# A minibinder at the surface of a DUF402 protein

The target is a DUF402 domain-containing protein from Chryseomicrobium.

Target sequence: MTTLTIKSFKHPDILHYEWQTTFLAETDDYLVVSSKAGRQLTHYTRGAVFTVPHDSIEIFMKDQWFSASFDVVDDQIVSAYCNIAHPPVFLENEVHFVDYDVDYVKRPETGWQVVDEDEFLENSIRYGYSEELKVRVYKELHDLIQHVENKTFPFNEDFLETIR

Starting binder sequence: QEQSAEIREFFAFLKYLLAKLQDGTLVESDVIFLTFVLRFYLGFSPDDDEDGDDDLDEYGFTEERAELFREIRRGMIEYMQ

The two are predicted to dock like this:
Amino acid sequence: MTTLTIKSFKHPDILHYEWQTTFLAETDDYLVVSSKAGRQLTHYTRGAVFTVPHDSIEIFMKDQWFSASFDVVDDQIVSAYCNIAHPPVFLENEVHFVDYDVDYVKRPETGWQVVDEDEFLENSIRYGYSEELKVRVYKELHDLIQHVENKTFPFNEDFLETIR
Amino acid sequence: QEQSAEIREFFAFLKYLLAKLQDGTLVESDVIFLTFVLRFYLGFSPDDDEDGDDDLDEYGFTEERAELFREIRRGMIEYMQ
Repeated sequence: MTTLTIKSFKHPDILHYEWQTTFLAETDDYLVVSSKAGRQLTHYTRGAVFTVPHDSIEIFMKDQWFSASFDVVDDQIVSAYCNIAHPPVFLENEVHFVDYDVDYVKRPETGWQVVDEDEFLENSIRYGYSEELKVRVYKELHDLIQHVENKTFPFNEDFLETIR
Repeated sequence: QEQSAEIREFFAFLKYLLAKLQDGTLVESDVIFLTFVLRFYLGFSPDDDEDGDDDLDEYGFTEERAELFREIRRGMIEYMQ
């Protein structure tokens, strides 16, 4: 089992989160990893460590600006967390990506929602996002939501069946 | 001075979505996108029921582009109601 360390950054290169995963699959278009309940999520800007209570399957798109994390409880997908992020860079046993704040999230009680819009607004100033970067984030958000609407990978039933 | 192709494509896409708003052919992804963009540039809230003041001048948009945002906001206020 190959362990991959995932590191997320705030723009352009400020280390933000770190966690451990297990490699599952890779294609030209995406990487699939698993992460276990009880894993430590290190928050570098706050100097804190969080324990994550559920297993997840995580997909990093190689040419699209999102990742998707599906939480699995009792062999059921109970929630999804999709983060707008720059496509990852692969280093030795590490995967690095820049997180652009905006998330598209499905919870059991609410369905799909865009979250953290206020964080994007604040960070666009704090971290100095260019106009090109901002409009790219908007476009990538639109495309992500279309994947969800149209049930295209990784939201298609064939794939979801494989991970639960 | 020069606008990147990405910026020009963004405004072309906004014009396209305005046409869909006017034709009544917006889909959910379009609505979420427009709401997010209007929130960022105009402080738009889904609860808004009137066209209000804005600070678009601080972004340095052309008059045409600023009016495009205002036109979309007016249409989205009606759409939400």

All structures and binding outcomes here are predicted by computer, not measured.

## Around the target's His142

The first variant is D30E+Y59W. Binder Asp30 hydrogen-bonds to target His142, while Tyr59, in a loop, grazes target Glu131. The predicted verdict is strongly detrimental. Trp59 reaches target Leu121, but Glu30 loses the hydrogen bond, and the binder's backbone bonds to target Glu149 disappear. The longer acid may fit poorly, though either substitution could be responsible.

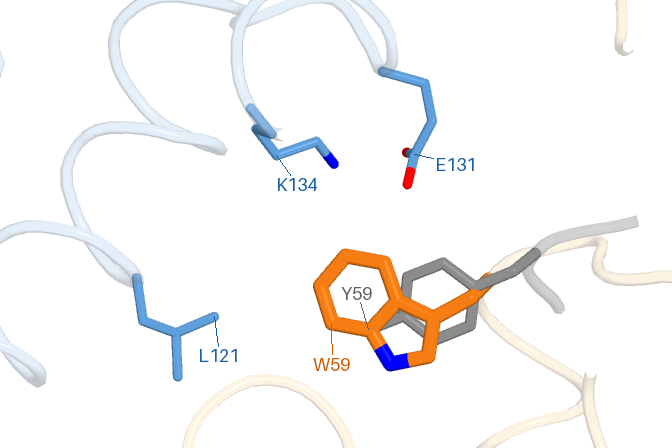
Y59W beside target Leu121, Glu131 and Lys134, with the old side chain gray, the new one orange and target residues blue. In every panel, a dashed line is a polar contact in that particular model; the discussion ignores those that don't recur across predictions.

In F13R+V27I, binder Phe13 starts against target His142 and Val27 at the edge of target Glu149. The pair is a predicted non-event for binding, and the starting design remains the running best. Arg13 bonds to His142 and forms a salt bridge with target Asp143, but nearby target Lys139 may offset this by repulsion. Ile27 rests against Glu149.

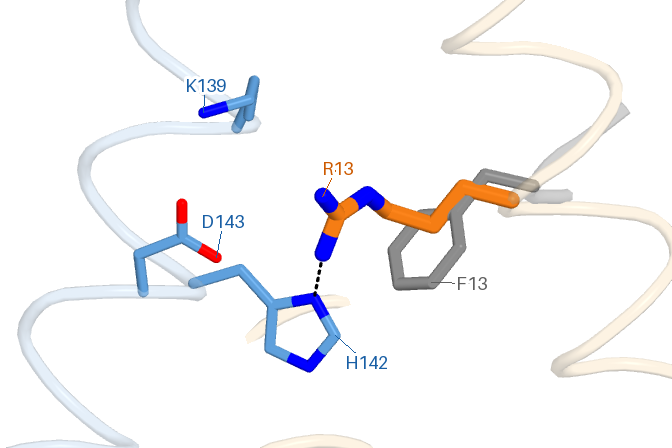
F13R with target Lys139, His142 and Asp143.

D30N+F33H alters the binder's hydrogen-bond partner for target His142 and the ring lying against target Tyr138 and His142. Applied to the running best, it strongly disfavors predicted binding. No reliable bound arrangement emerges, so lost charge and added polarity are only possible causes.

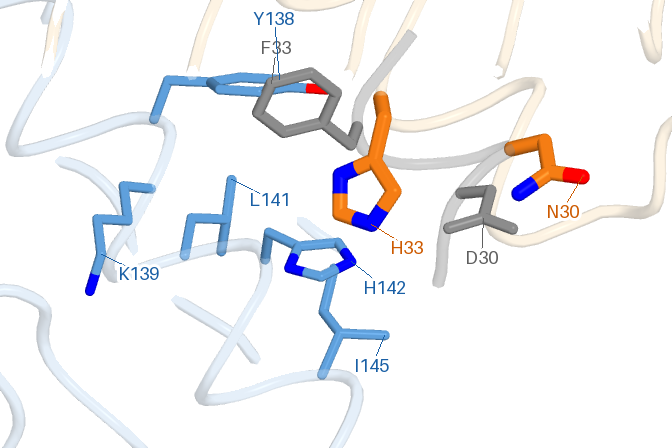
D30N+F33H with target Tyr138, Lys139, Leu141, His142 and Ile145.

## The ends of the binder's second helix

E28K+R39F replaces binder Glu28, whose backbone bonds to the like-charged target Glu149, and Arg39, which forms a salt bridge with target Asp118. Here predicted binding rises, and the variant becomes the running best. Lys28 forms a salt bridge with Glu149, Phe39 lies across target Glu117, Asp118 and Leu121, and binder Ser29 moves its hydrogen bond from Glu149 to His142. Turning repulsion into attraction plausibly helps, as may the ring, but their shares are not separated.

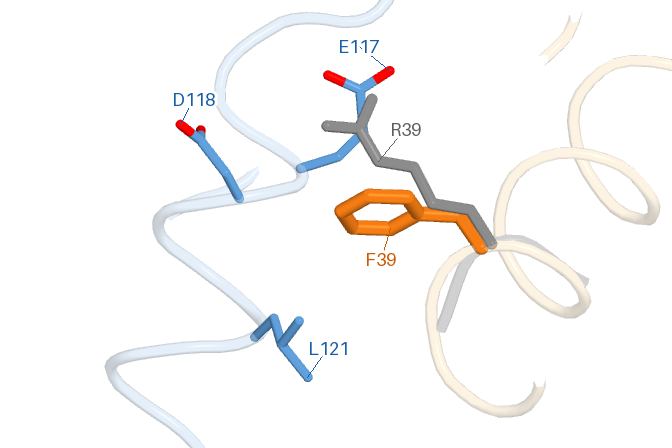
R39F with target Glu117, Asp118 and Leu121.

F40V+E58Q shrinks binder Phe40, which touches target Phe120, Leu121, Ser124, Lys134 and Tyr138, and neutralizes Glu58, which has no lasting target contact. The pair is predicted to be beneficial and is carried forward as the running best. Val40 keeps only Phe120 and Tyr138, and Gln58 remains unengaged. The contacts do not explain the gain; relief of crowding or less negative charge near an acidic surface could contribute.

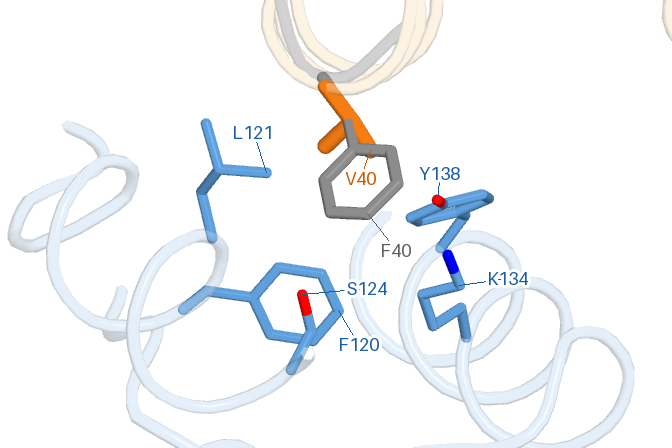
F40V with target Phe120, Leu121, Ser124, Lys134 and Tyr138.

## Along the second helix and its preceding loop

S29V+D30Y replaces two binder residues that hydrogen-bond to target His142, with Ser29 also touching target Ile145. The computed verdict is severely detrimental. The variant cannot be placed on the target with confidence. Valine has no side-chain hydrogen-bonding group and tyrosine is much bulkier than aspartate, so this site may need small polar partners.

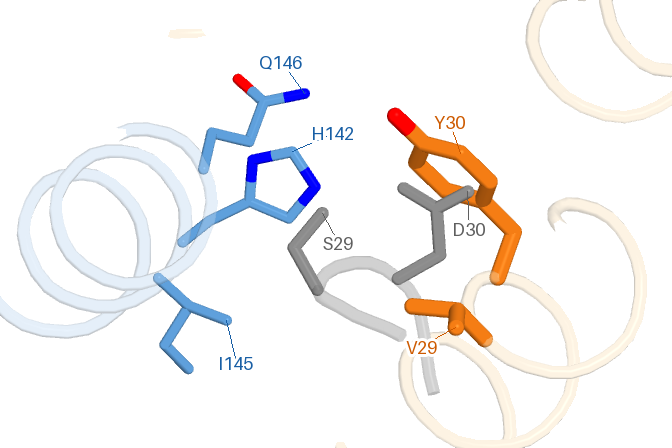
S29V+D30Y, laid onto the earlier design's pose, with target His142, Ile145 and Gln146.

F33V+V40G trims binder Phe33, against target Tyr138 and His142, and Val40, against target Phe120 and Tyr138. This is a predicted loss for binding, and the running best stands. Val33 keeps both partners and adds target Leu141, whereas Gly40 only brushes target Leu121 and Tyr138. Glycine probably leaves a gap and may loosen the helix.

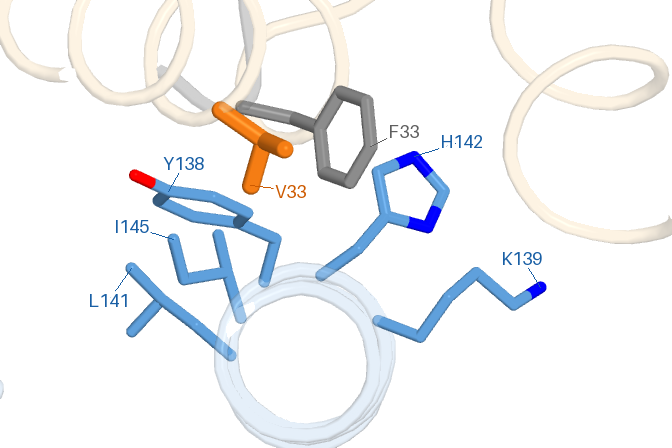
F33V with target Tyr138, Lys139, Leu141, His142 and Ile145.

F33V+E78A shrinks the same ring and changes binder Glu78, a third-helix residue without a stable target contact. Applied to the running best, it is binding-neutral in the prediction and is not kept. Val33 trades target Tyr138 for Leu141 and retains His142, while Ala78 stays clear. A smaller hydrophobic group seems sufficient at 33, which points to V40G in the preceding loss.

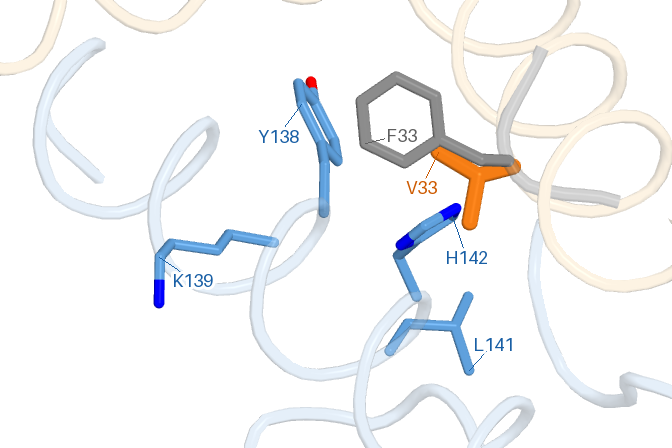
F33V with target Tyr138, Lys139, Leu141 and His142.

K28E+V40G changes binder Lys28, paired with target Glu149, and Val40, resting on target Phe120 and Tyr138. Here modelled binding drops sharply. Glu28 again faces a like charge, Gly40 makes only marginal contact, and binder Ser29 lets go of target His142. The loss exceeds that of the earlier glycine variant, suggesting that the charge at 28 matters too.

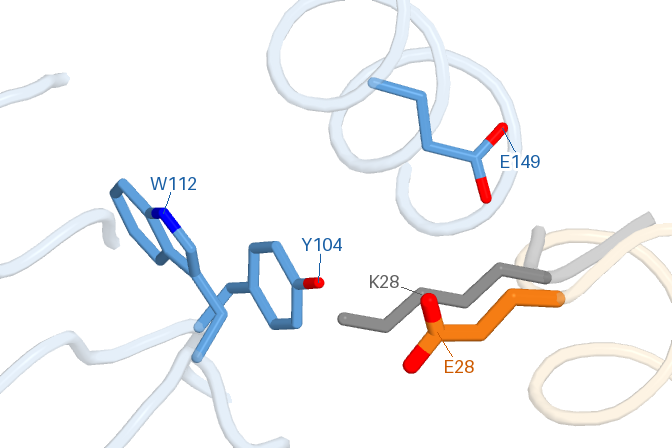
K28E with target Tyr104, Trp112 and Glu149.

D30N+I32T changes binder Asp30, bonded to target His142, and Ile32, now nestled among target Tyr104, Val114 and Ile145. Relative to the running best, it is expected to be very detrimental to binding. Asn30 bonds to both His142 and target Gln146, but Thr32 hardly reaches its hydrophobic neighbors, and binder Lys28 loses its salt bridge. Poorer packing at 32 or the missing charge at 30 could outweigh the new bond.

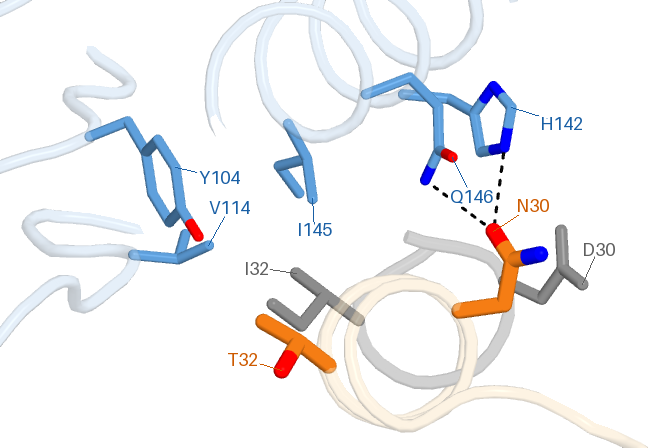
D30N+I32T with target Tyr104, Val114, His142, Ile145 and Gln146.

F33V+F39K removes two binder rings, one against target Tyr138 and His142, the other across target Glu117, Asp118 and Leu121. The predicted verdict is inconsequential, leaving the running best in place. Val33 again meets target Leu141 and His142, while Lys39 touches Glu117 and forms a salt bridge with Asp118. Position 39 appears to be served by either packing or charge pairing.

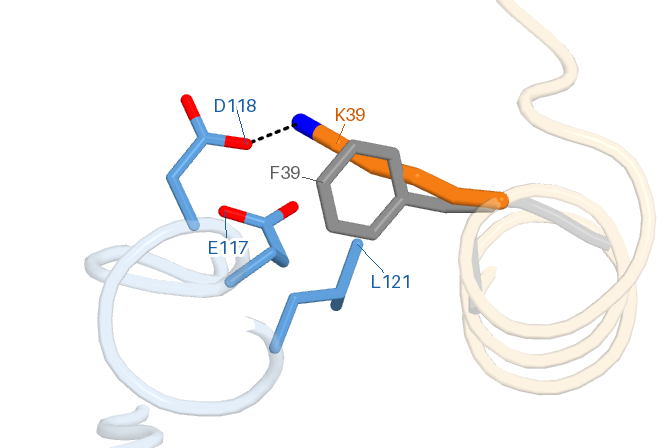
F39K with target Glu117, Asp118 and Leu121.

I32V+F33V shortens binder Ile32, against target Tyr104, Val114 and Ile145, along with its neighbor on target Tyr138 and His142. Predicted binding hardly changes, and neither substitution is retained. Val32 gives up Tyr104 but holds the other two, and Val33 lies against target Leu141 and His142. Valine and threonine are similar in size, so staying nonpolar may matter more than length at 32.

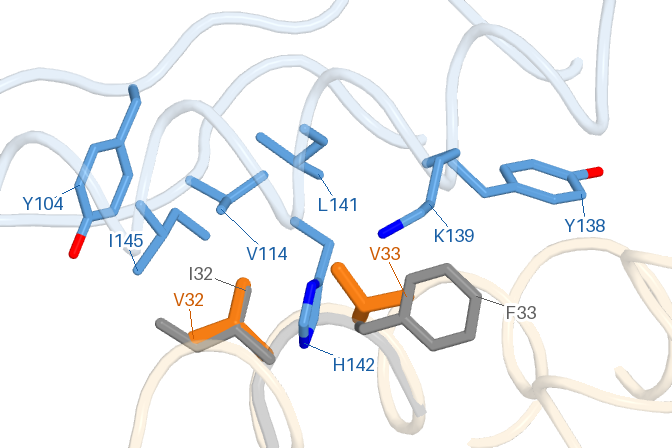
I32V+F33V with target Tyr104, Val114, Tyr138, Lys139, Leu141, His142 and Ile145.

## The binder's amino-terminal region and second helix

F10H+F36L replaces binder Phe10, against target Val135 and Tyr138, and Phe36, surrounded by target Val102, Glu117, Phe120, Tyr138 and Leu141. Applied to the running best, it heavily disfavors computed binding. The modelled complex is too uncertain to read contacts from. A polar ring at 10 or a smaller group at 36 could undermine the hydrophobic center.

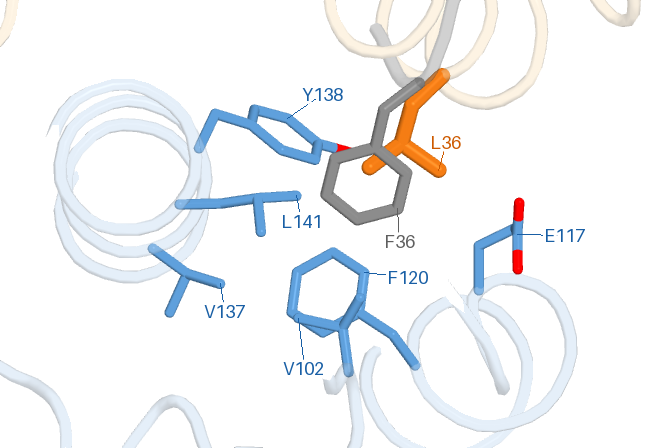
F36L with target Val102, Glu117, Phe120, Val137, Tyr138 and Leu141.

E6A+K28R changes binder Glu6, which skims target Glu132 and Val135, and Lys28, the partner of target Glu149. Here predicted binding holds steady, so the running best is unchanged. Ala6 remains peripheral, while Arg28 preserves the salt bridge and adds a hydrogen bond to the backbone of target Trp112. Either positive side chain seems adequate.

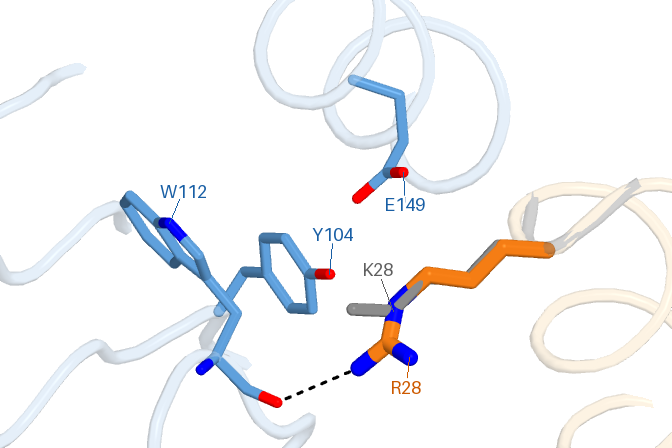
K28R with target Tyr104, Trp112 and Glu149.

S4N+V37F enlarges binder Ser4, hydrogen-bonded to target Glu132, and Val37, against target Tyr138. The pair is predicted to be highly detrimental to binding. Asn4 disengages, Phe37 finds no partner beyond Tyr138, and the distant salt bridge of binder Lys28 breaks. The lost hydrogen bond may be costly, or the added ring may disturb how the binder sits.

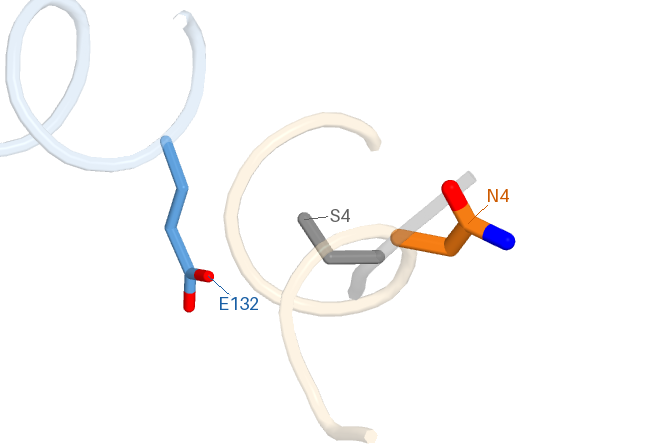
S4N with target Glu132.

I7K+F36M replaces binder Ile7, which spans target Glu131, Glu132 and Val135, and Phe36, in the hydrophobic hollow beside target Phe120 and Tyr138. The modelled verdict is strongly detrimental. Met36 keeps the ring's partners, but Lys7 retains only Glu131, and binder Ser4 and Tyr41 lose hydrogen bonds to Glu132 and Tyr138, respectively. Lysine may disrupt the first helix's fit, although flexible methionine could also fill the hollow less well.

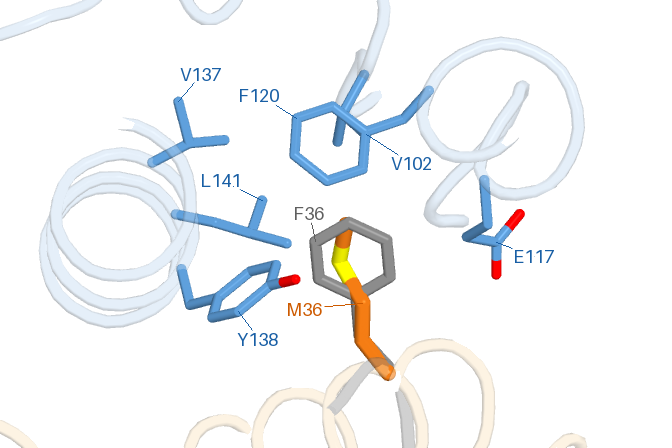
F36M with target Val102, Glu117, Phe120, Val137, Tyr138 and Leu141.

I7K+F10T changes both binder residues covering target Val135; Ile7 also touches target Glu131 and Glu132, and Phe10 target Tyr138. It is a large predicted loss for binding. Lys7 forms a salt bridge with Glu132, but Thr10 scarcely reaches Val135, the binder shifts, and its Ser4 detaches. The new charge pair apparently cannot replace the hydrophobic cover.

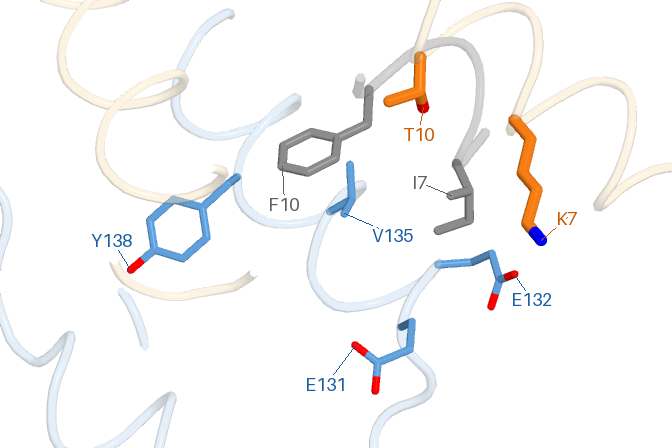
I7K+F10T with target Glu131, Glu132, Val135 and Tyr138.

## The whole interface

The best design overall carries E28K+R39F+F40V+E58Q. It is predicted to bind far better than the starting design, with a confidently modelled interface.

Final binder sequence: QEQSAEIREFFAFLKYLLAKLQDGTLVKSDVIFLTFVLFVYLGFSPDDDEDGDDDLDQYGFTEERAELFREIRRGMIEYMQ

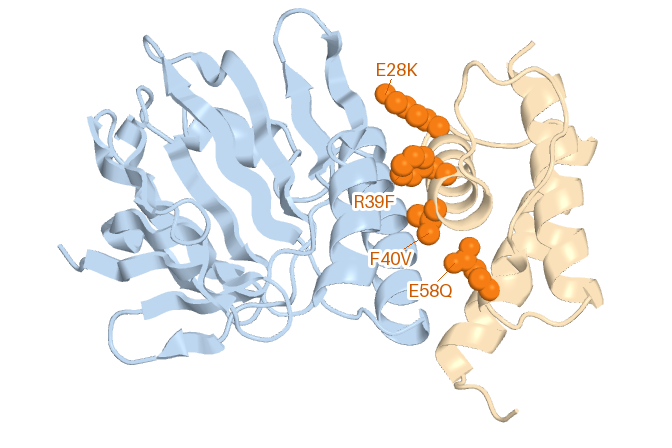
The final complex, with the target pale blue, the binder pale orange and side chains that differ from the start as orange spheres.

## What this target wants

Since substitutions came in pairs, preferences at single positions are inferences. The predictions favor a hydrophobic center, with binder Ile7 and Phe10 over target Val135, Phe36 beside target Phe120, Tyr138 and Leu141, and compact valines at 37 and 40 against Tyr138. Binder positions 32 and 33 suit nonpolar side chains but tolerate valine.

Around this center, they favor lysine or arginine at binder position 28 facing target Glu149, and either phenylalanine or lysine at 39 near target Asp118. They also favor keeping the hydrogen bonds from binder Ser29 and Asp30 to target His142, Ser4 to target Glu132, and Tyr41 to target Glu131 and Tyr138.

The predictions argue against an acid at binder position 28, glycine at 40, extra bulk at 4 or 37, replacing Asp30 or Phe36, and polar groups at 7, 10, 32 or 33. A new hydrogen bond or salt bridge is not expected to repay the loss of hydrophobic packing in the center.